# Replacements in a minibinder for a DUF5082 protein

The target is a DUF5082 domain-containing protein from Bacillota, possibly a single domain of it.

Target sequence: MGKIGVYYSASSTLIKNIGKCRNQLKKQNDDVSKALRKLGEINENYYELNRIYDNLNSVKNKSNSDIVKLEKFGEKLNNYVEMVKRSDNDIYNVL

Starting binder: SLKEFTNAFQREILEPNLAKLKEALAGLEKVERENPDGPKEMLEDVRSIQEYVRSAIGHIEDMLAVLAQ

Predicted starting complex, target first:
Amino acid sequence: MGKIGVYYSASSTLIKNIGKCRNQLKKQNDDVSKALRKLGEINENYYELNRIYDNLNSVKNKSNSDIVKLEKFGEKLNNYVEMVKRSDNDIYNVL
Amino acid sequence: SLKEFTNAFQREILEPNLAKLKEALAGLEKVERENPDGPKEMLEDVRSIQEYVRSAIGHIEDMLAVLAQ
């Protein structure tokens, strides 16, 4: 496997892992959203619950931003890998 | 590099989220522990929220495992 083939393989693995992490971040954010909704329904005014709400809301907001960043990075990396893959295929197909 | 991205993602995104989620879970457990005779509906909701937070922690731990490969 040549140097280009090594970068292609490593980049393809990273794309796959970014996709898995994006999906898991979405699932984490779904769970956090459900937690926040349940917290908002509690008819008791406990300071600890308010602090927990702020904590979870911070995670939700950060995770929403991070999901967008992962989507954009994954798209850019996939476009790069597809471009390299087509160039390699053209070379080998001429043989 | 791909390794530099993975390390930065883990350090800057996953570990802070994990820490905040674990802190939230500990707080929820404290509320349940300190209010054993509290309103039944509130305690049921607190337990349900714990399960959502545990599930969220699990997703971060799964991501950490993926990145450790």
């Amino acid at each position: 496997m040549g140097k280009i083939g090594v970068y292609y393989s490593a980049s393809s693995t990273l794309i796959k892992n970014i996709g898995k992490c994006r999906n898991q971040l979405k699932k984490q954010n779904d769970d956090v959203s459900k937690a926040l909704r349940k917290l908002g329904e509690i008819n008791e005014n406990y300071y600890e619950l308010n602090r927990i709400y702020d904590n979870l809301n911070s995670v939700k907001n950060k995770s929403n931003s991070d999901i967008v960043k992962l989507e954009k990075f994954g798209e850019k990396l996939n476009n790069y890998v597809e471009m390299v893959k087509r160039s390699d295929n053209d070379i080998y197909n001429v043989l | 590099s791909l390794k530099e991205f993975t390390n930065a993602f883990q350090r800057e995104i996953l570990e802070p989220n994990l820490a905040k989620l674990k802190e939230a879970l500990a707080g929820l457990e404290k509320v349940e522990r300190e209010n054993p005779d509290g309103p039944k509906e509130m305690l049921e909701d607190v337990r349900s929220i714990q399960e959502y937070v545990r599930s969220a922690i699990g997703h971060i731990e799964d991501m950490l495992a993926v990145l450790a490969q």

Nothing here is measured: every structure and every effect on binding is a model's prediction.

## F5L/L21V

Q: Is F5L/L21V predicted to be a weaker or stronger partner for the target?

A: Weaker, so the starting binder remains the template, the design each variant builds on and is compared with. In the binder's first helix, Phe5 lies against target Leu14, Ile18, Leu70 and Phe73, whereas Leu5 reaches only Phe73. Val21 keeps target Val59 but loses Gln28. Both side chains shrink, and either could explain the decline.

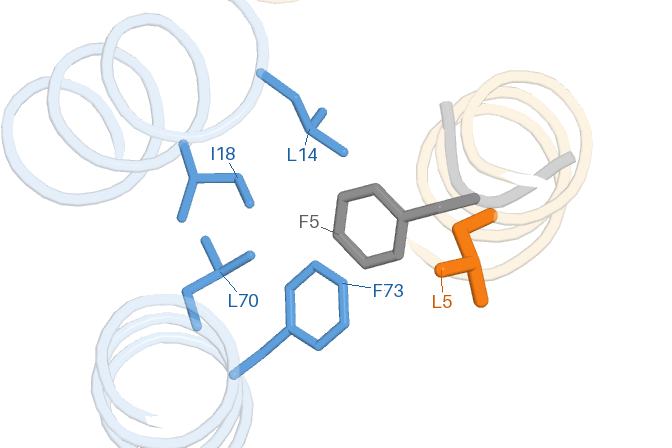
F5L beside target Leu14, Ile18, Leu70 and Phe73, with the old side chain gray, the new one orange and target residues blue. The close-ups each come from a single predicted structure, whose polar contacts are dashed; the text follows the consensus of the predictions, so the two can differ.

## F5L/V53L

Q: Rate F5L/V53L: helps, hurts, or neutral?

A: It hurts predicted binding. Leu5 again touches only target Phe73, while Leu53, in the second helix, meets target Leu56 just as valine does. The shared loss of the aromatic ring is the likelier cause, and the template stays.

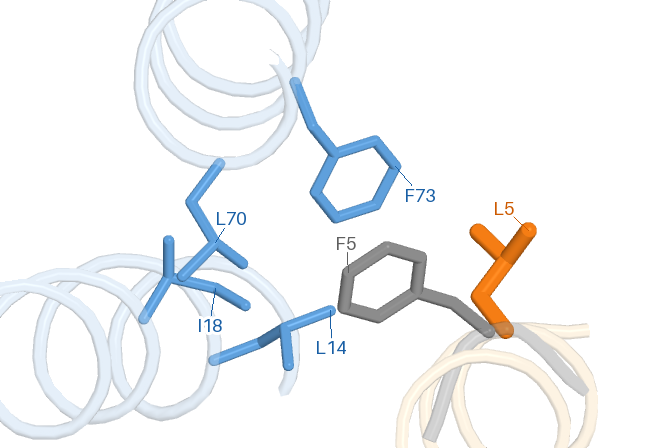
F5L with target Leu14, Ile18, Leu70 and Phe73.

## E23Y/A24R

Q: Quick sanity check on E23Y/A24R: gain, loss, or wash?

A: A large predicted loss, with no reliable binding arrangement. In the template, binder Glu23 forms a salt bridge with target Arg51, and Ala24 sits against target Leu56. Tyrosine removes the complementary charge, and arginine brings a long, charged chain to a hydrophobic contact. Either might be disruptive, and neither is kept.

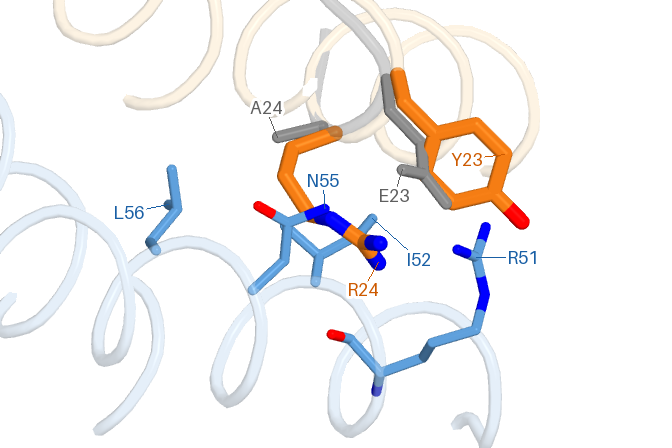
E23Y/A24R laid onto the template's pose, near target Arg51, Ile52, Asn55 and Leu56.

## V53I/I60Q

Q: Does V53I/I60Q make a weaker or stronger partner?

A: Apparently neither, in the prediction, so the template stands. Ile53 preserves valine's contact with target Leu56. Further along the second helix, Gln60 trades isoleucine's packing against target Gln28 for a hydrogen bond to it. An amide suits that polar neighbor, which may make this an even exchange.

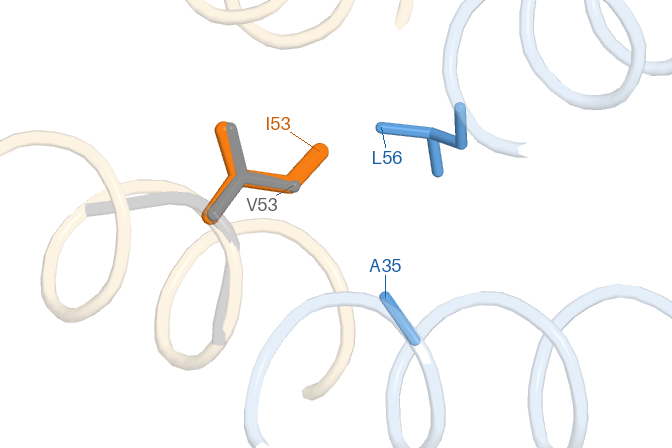
V53I with target Ala35 and Leu56.

## F5Y/I49T

Q: How does F5Y/I49T rate?

A: It hurts in the model and is dropped. Tyr5 retains only target Phe73, perhaps because its hydroxyl fits poorly among hydrophobic side chains. The smaller Thr49 still meets target Ala35 and Leu39 but loses Lys38. Binder Asp45 also loses its salt bridge to Lys38 and lies near the like-charged target Glu41.

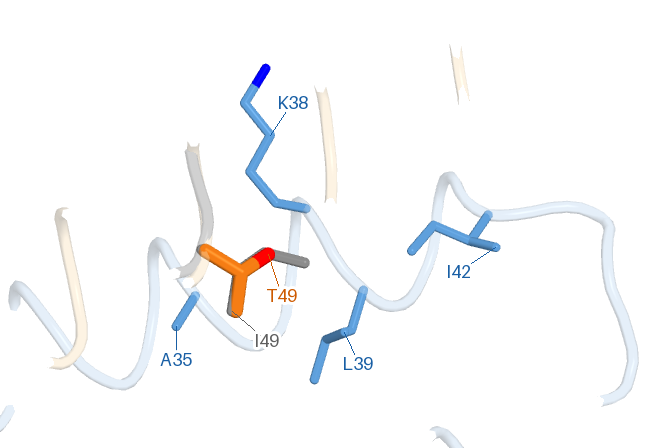
I49T with target Ala35, Lys38, Leu39 and Ile42.

## A24F/L67I

Q: Is A24F/L67I a gain, a loss, or a wash?

A: A large predicted loss, with no convincing complex, so the template holds. Phenylalanine puts a rigid ring where binder Ala24 offers target Leu56 only a methyl group. Ile67 alters the branching of the leucine that touches target Cys21. Crowding at position 24 seems the likelier problem, though it is not tested alone.

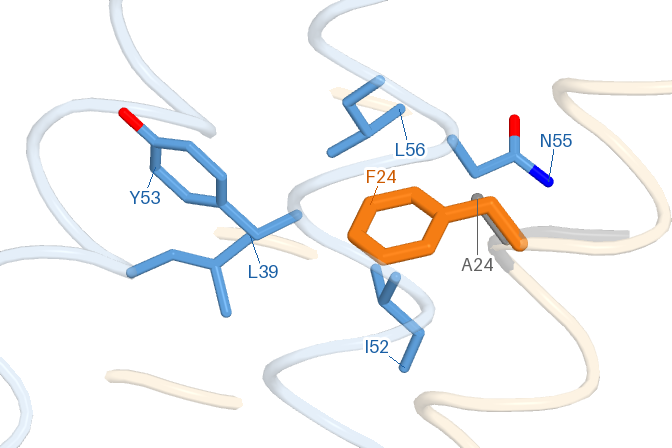
A24F laid onto the template's pose, among target Leu39, Ile52, Tyr53, Asn55 and Leu56.

## L21A/I60K

Q: Is L21A/I60K expected to bind more weakly or more strongly?

A: Much more weakly, and it is set aside. Ala21 loses target Gln28 and only grazes Val59. Lys60 keeps isoleucine's packing on Gln28 and adds a hydrogen bond, yet binder Phe5 slips away from target Leu14 and Ile18. Lost bulk, a positive charge between the partners, or both could be responsible.

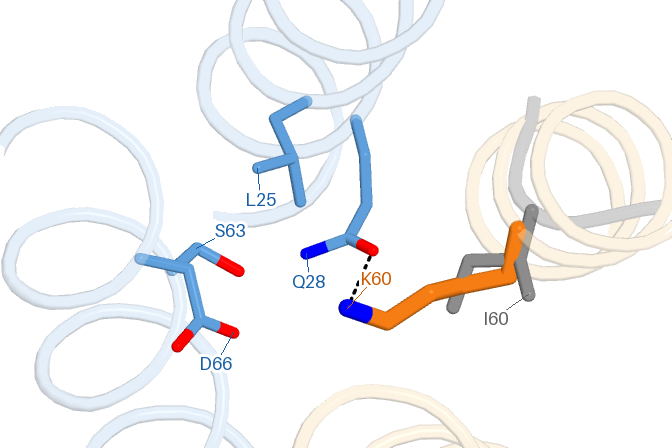
I60K with target Leu25, Gln28, Ser63 and Asp66.

## L2A/A56Q

Q: Rate L2A/A56Q: helps, hurts, or neutral?

A: It hurts badly in the prediction, which finds no dependable pose. Alanine trims the binder leucine that covers target Leu14. Binder Ala56 lies against target Gln28, close enough for a backbone hydrogen bond to Asp31, so glutamine may lack room there. Neither replacement is carried forward.

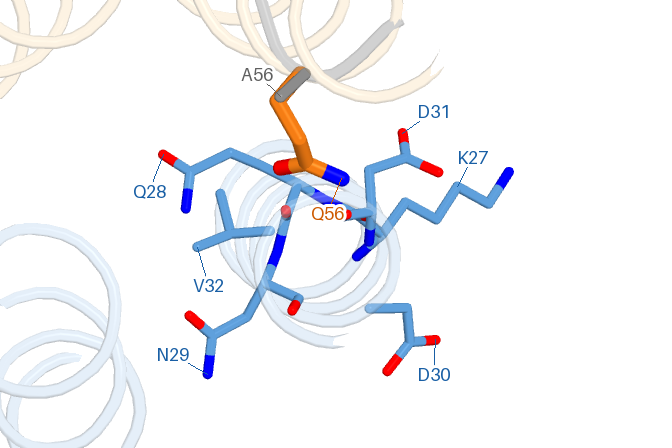
A56Q laid onto the template's pose, beside target Lys27, Gln28, Asn29, Asp30, Asp31 and Val32.

## L21Q/L28Q

Q: Quick check on L21Q/L28Q: gain, loss, or wash?

A: A large modelled loss, so the template is unchanged. The binder docks differently. Position 21 leaves target Gln28 and Val59 to touch Cys21 and hydrogen-bond with Gln24. Position 28 leaves target Ile52 and merely brushes Leu14 and Asn17. Making both leucines polar probably weakens the hydrophobic face that aligns the first helix.

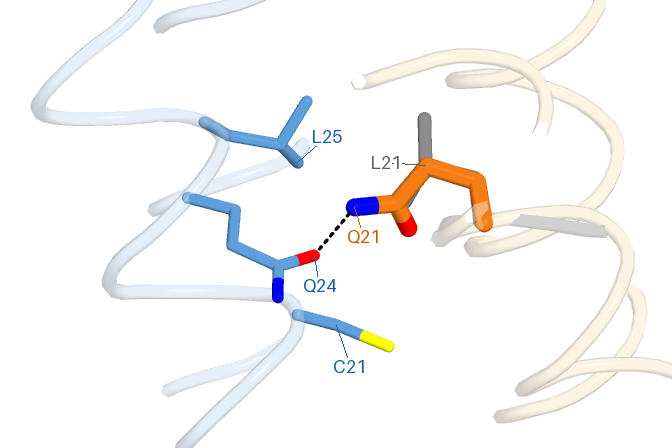
L21Q with target Cys21, Gln24 and Leu25, the old binder laid onto the new pose.

## A24W/P39R

Q: Is A24W/P39R a weaker or stronger partner?

A: Weaker, the model suggests, and it is not kept. Trp24 meets target Val59 and Ser63 instead of Leu56, suggesting that the binder shifts to accommodate it. In the binder's loop, Arg39 gives up proline's contact with target Glu44 and only skims Tyr46 and Glu48. Binder Phe5 and Phe9 also lose packing.

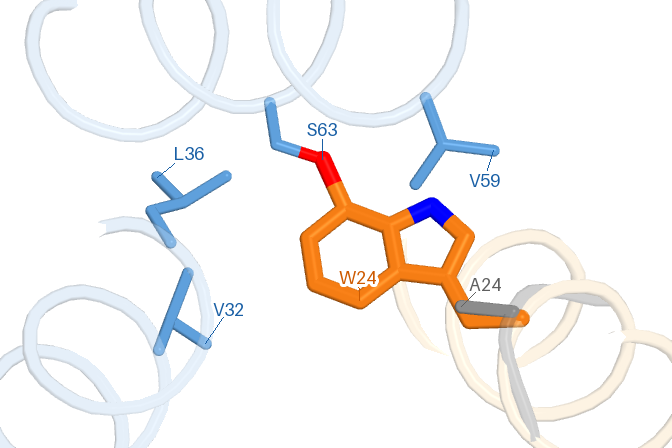
A24W with target Val32, Leu36, Val59 and Ser63, the old binder laid onto the new pose.

## D45K/Y52F

Q: Does D45K/Y52F help, hurt, or make no difference?

A: It helps predicted binding and becomes the template. Lys45 gives up aspartate's salt bridge to target Lys38 but still packs against Lys38 and Ile42. It also reaches target Glu41 and hydrogen-bonds to its backbone. Phe52 retains tyrosine's contacts with target Lys34 and Ala35. Lysine's reach and charge plausibly suit Glu41, but removing the tyrosine hydroxyl may also contribute.

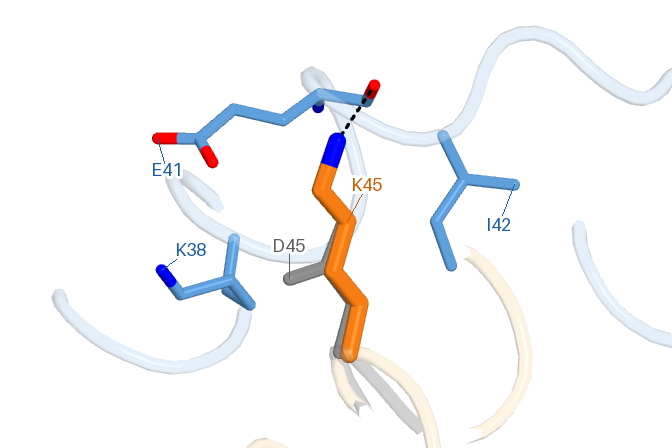
D45K with target Lys38, Glu41 and Ile42.

## E12R/L21N

Q: Gain, loss, or wash for E12R/L21N?

A: A predicted gain, and this variant becomes the template. Arg12 has no lasting target contact, whereas Glu12 makes a backbone hydrogen bond with target Lys62. Asn21 replaces leucine's packing on target Val59 with glancing contacts to Gln28, Val32, Leu56 and Val59. These changes do not explain the gain.

The first helix may settle differently: binder Leu2, Lys3 and Thr6 pick up target Leu77, Leu14 and Ile18, respectively, while binder Phe5 loses Ile18.

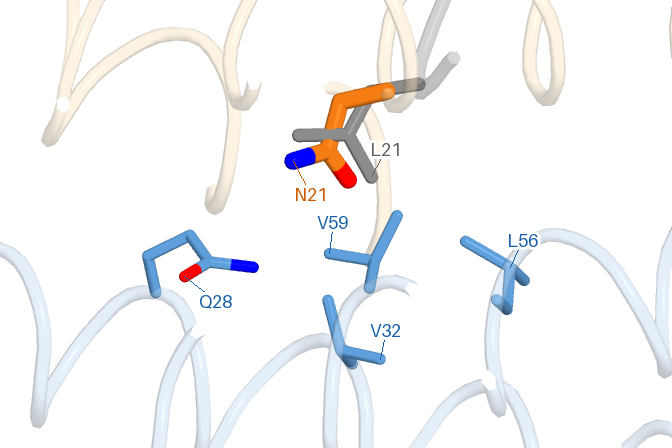
L21N with target Gln28, Val32, Leu56 and Val59.

## L14M/A24L

Q: Is L14M/A24L predicted to be a weaker or stronger partner?

A: Far weaker, and it is discarded. Binder position 14 moves from target Cys21 to Leu25. Leu24 keeps target Leu56 and adds Asn55, but binder Lys3 and Thr6 lose packing against the target. As with the other enlargements of Ala24, extra bulk may push the helix out of place.

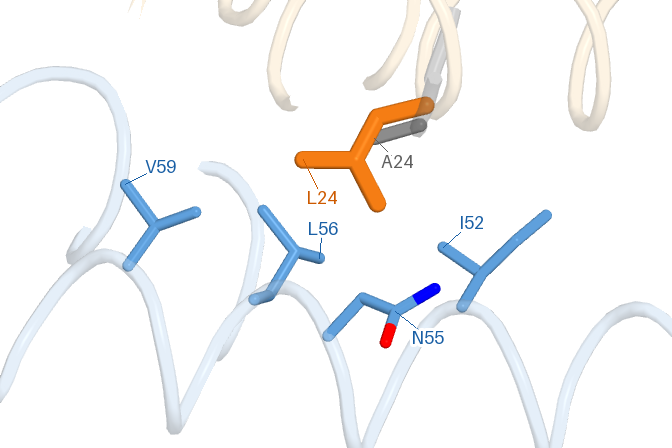
A24L with target Ile52, Asn55, Leu56 and Val59.

## N21L/I49A

Q: Rate N21L/I49A: helps, hurts, or neutral?

A: Neutral in the model, so the template stays. Leu21 turns asparagine's glancing contacts into packing on target Gln28 and Val59. Ala49 keeps target Ala35 and Leu39 but loses Lys38. The effects may cancel, or both positions may tolerate these replacements.

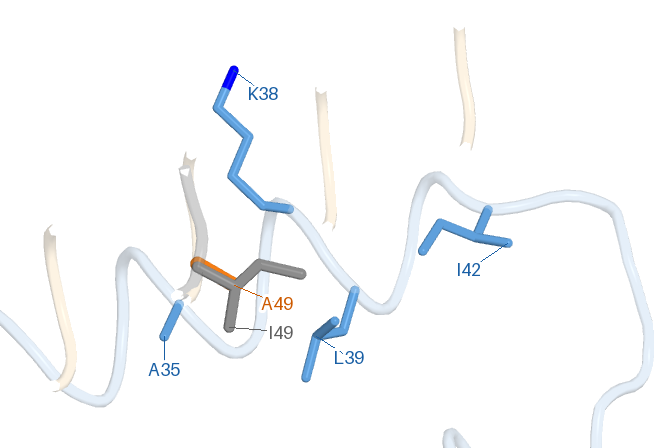
I49A with target Ala35, Lys38, Leu39 and Ile42.

## L14W/M42I

Q: Quick sanity check on L14W/M42I: gain, loss, or wash?

A: A predicted loss, and neither is adopted. Trp14 extends leucine's contact with target Cys21 to Gln24 and Leu25. Binder Met42 spans the target loop residues Ile42, Glu44 and Tyr46, but isoleucine reaches only Glu44. Methionine's long, flexible chain may follow that loop better, although tryptophan's bulk could also be costly.

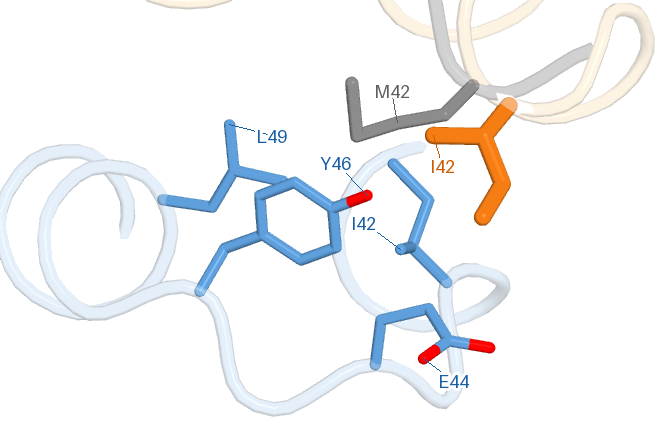
M42I with target Ile42, Glu44, Tyr46 and Leu49.

## F9W/I13L

Q: Does F9W/I13L make a weaker or stronger partner?

A: Apparently neither, as modelled, and the template is retained. Trp9 meets target Lys69, Leu70 and Phe73, as phenylalanine does. Leu13 keeps isoleucine's contacts with target Asp66 and Leu70 and adds a backbone hydrogen bond with Lys62. Similar chemistry against the same surfaces probably explains the tie.

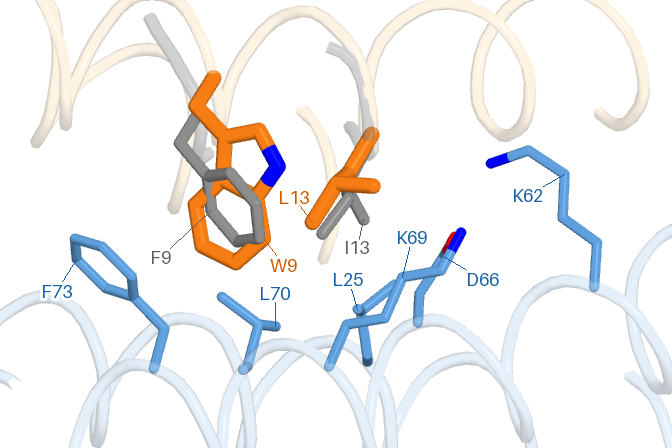
F9W/I13L with target Leu25, Lys62, Asp66, Lys69, Leu70 and Phe73.

## The best design

The best design carries E12R/L21N/D45K/Y52F and is predicted to bind far better than the starting binder, with a confidently modelled interface.

Its sequence: SLKEFTNAFQRRILEPNLAKNKEALAGLEKVERENPDGPKEMLEKVRSIQEFVRSAIGHIEDMLAVLAQ

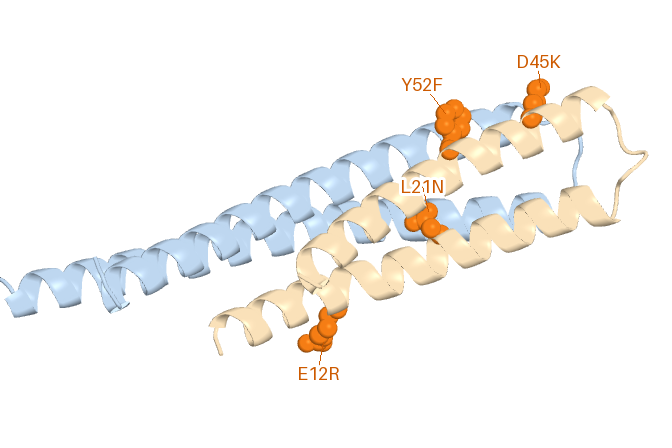
The whole final complex, with the target pale blue, the binder pale orange and side chains that differ from the start as orange spheres.

## What the target wants from a binder

Every variant pairs its replacements, so preferences at single positions are inferences.

The predictions favor a hydrophobic face on the binder's first helix. Phe5 and an aromatic residue at 9 meet target Phe73, isoleucine or leucine at 13 meets Leu70, and Leu2 and Leu28 cover target Leu14 and Ile52. Position 21 resists a simple rule: leucine and asparagine both appear in high-ranking designs.

On the second helix, they favor flexible Met42 against the target's loop, Lys45 reaching target Glu41, and Phe52 against target Lys34 and Ala35. Polar contacts complete the interface, with binder Glu23 pairing with target Arg51, and binder Ser55 and His59 hydrogen-bonding to target Asp31.

The clearest thing to avoid is bulk at binder Ala24, where every enlargement accompanies weaker predicted binding. More tentatively, the predictions also disfavor enlarging the binder's Ala56 or Leu14, replacing Phe5 with leucine or tyrosine, and making positions 21 and 28 polar together.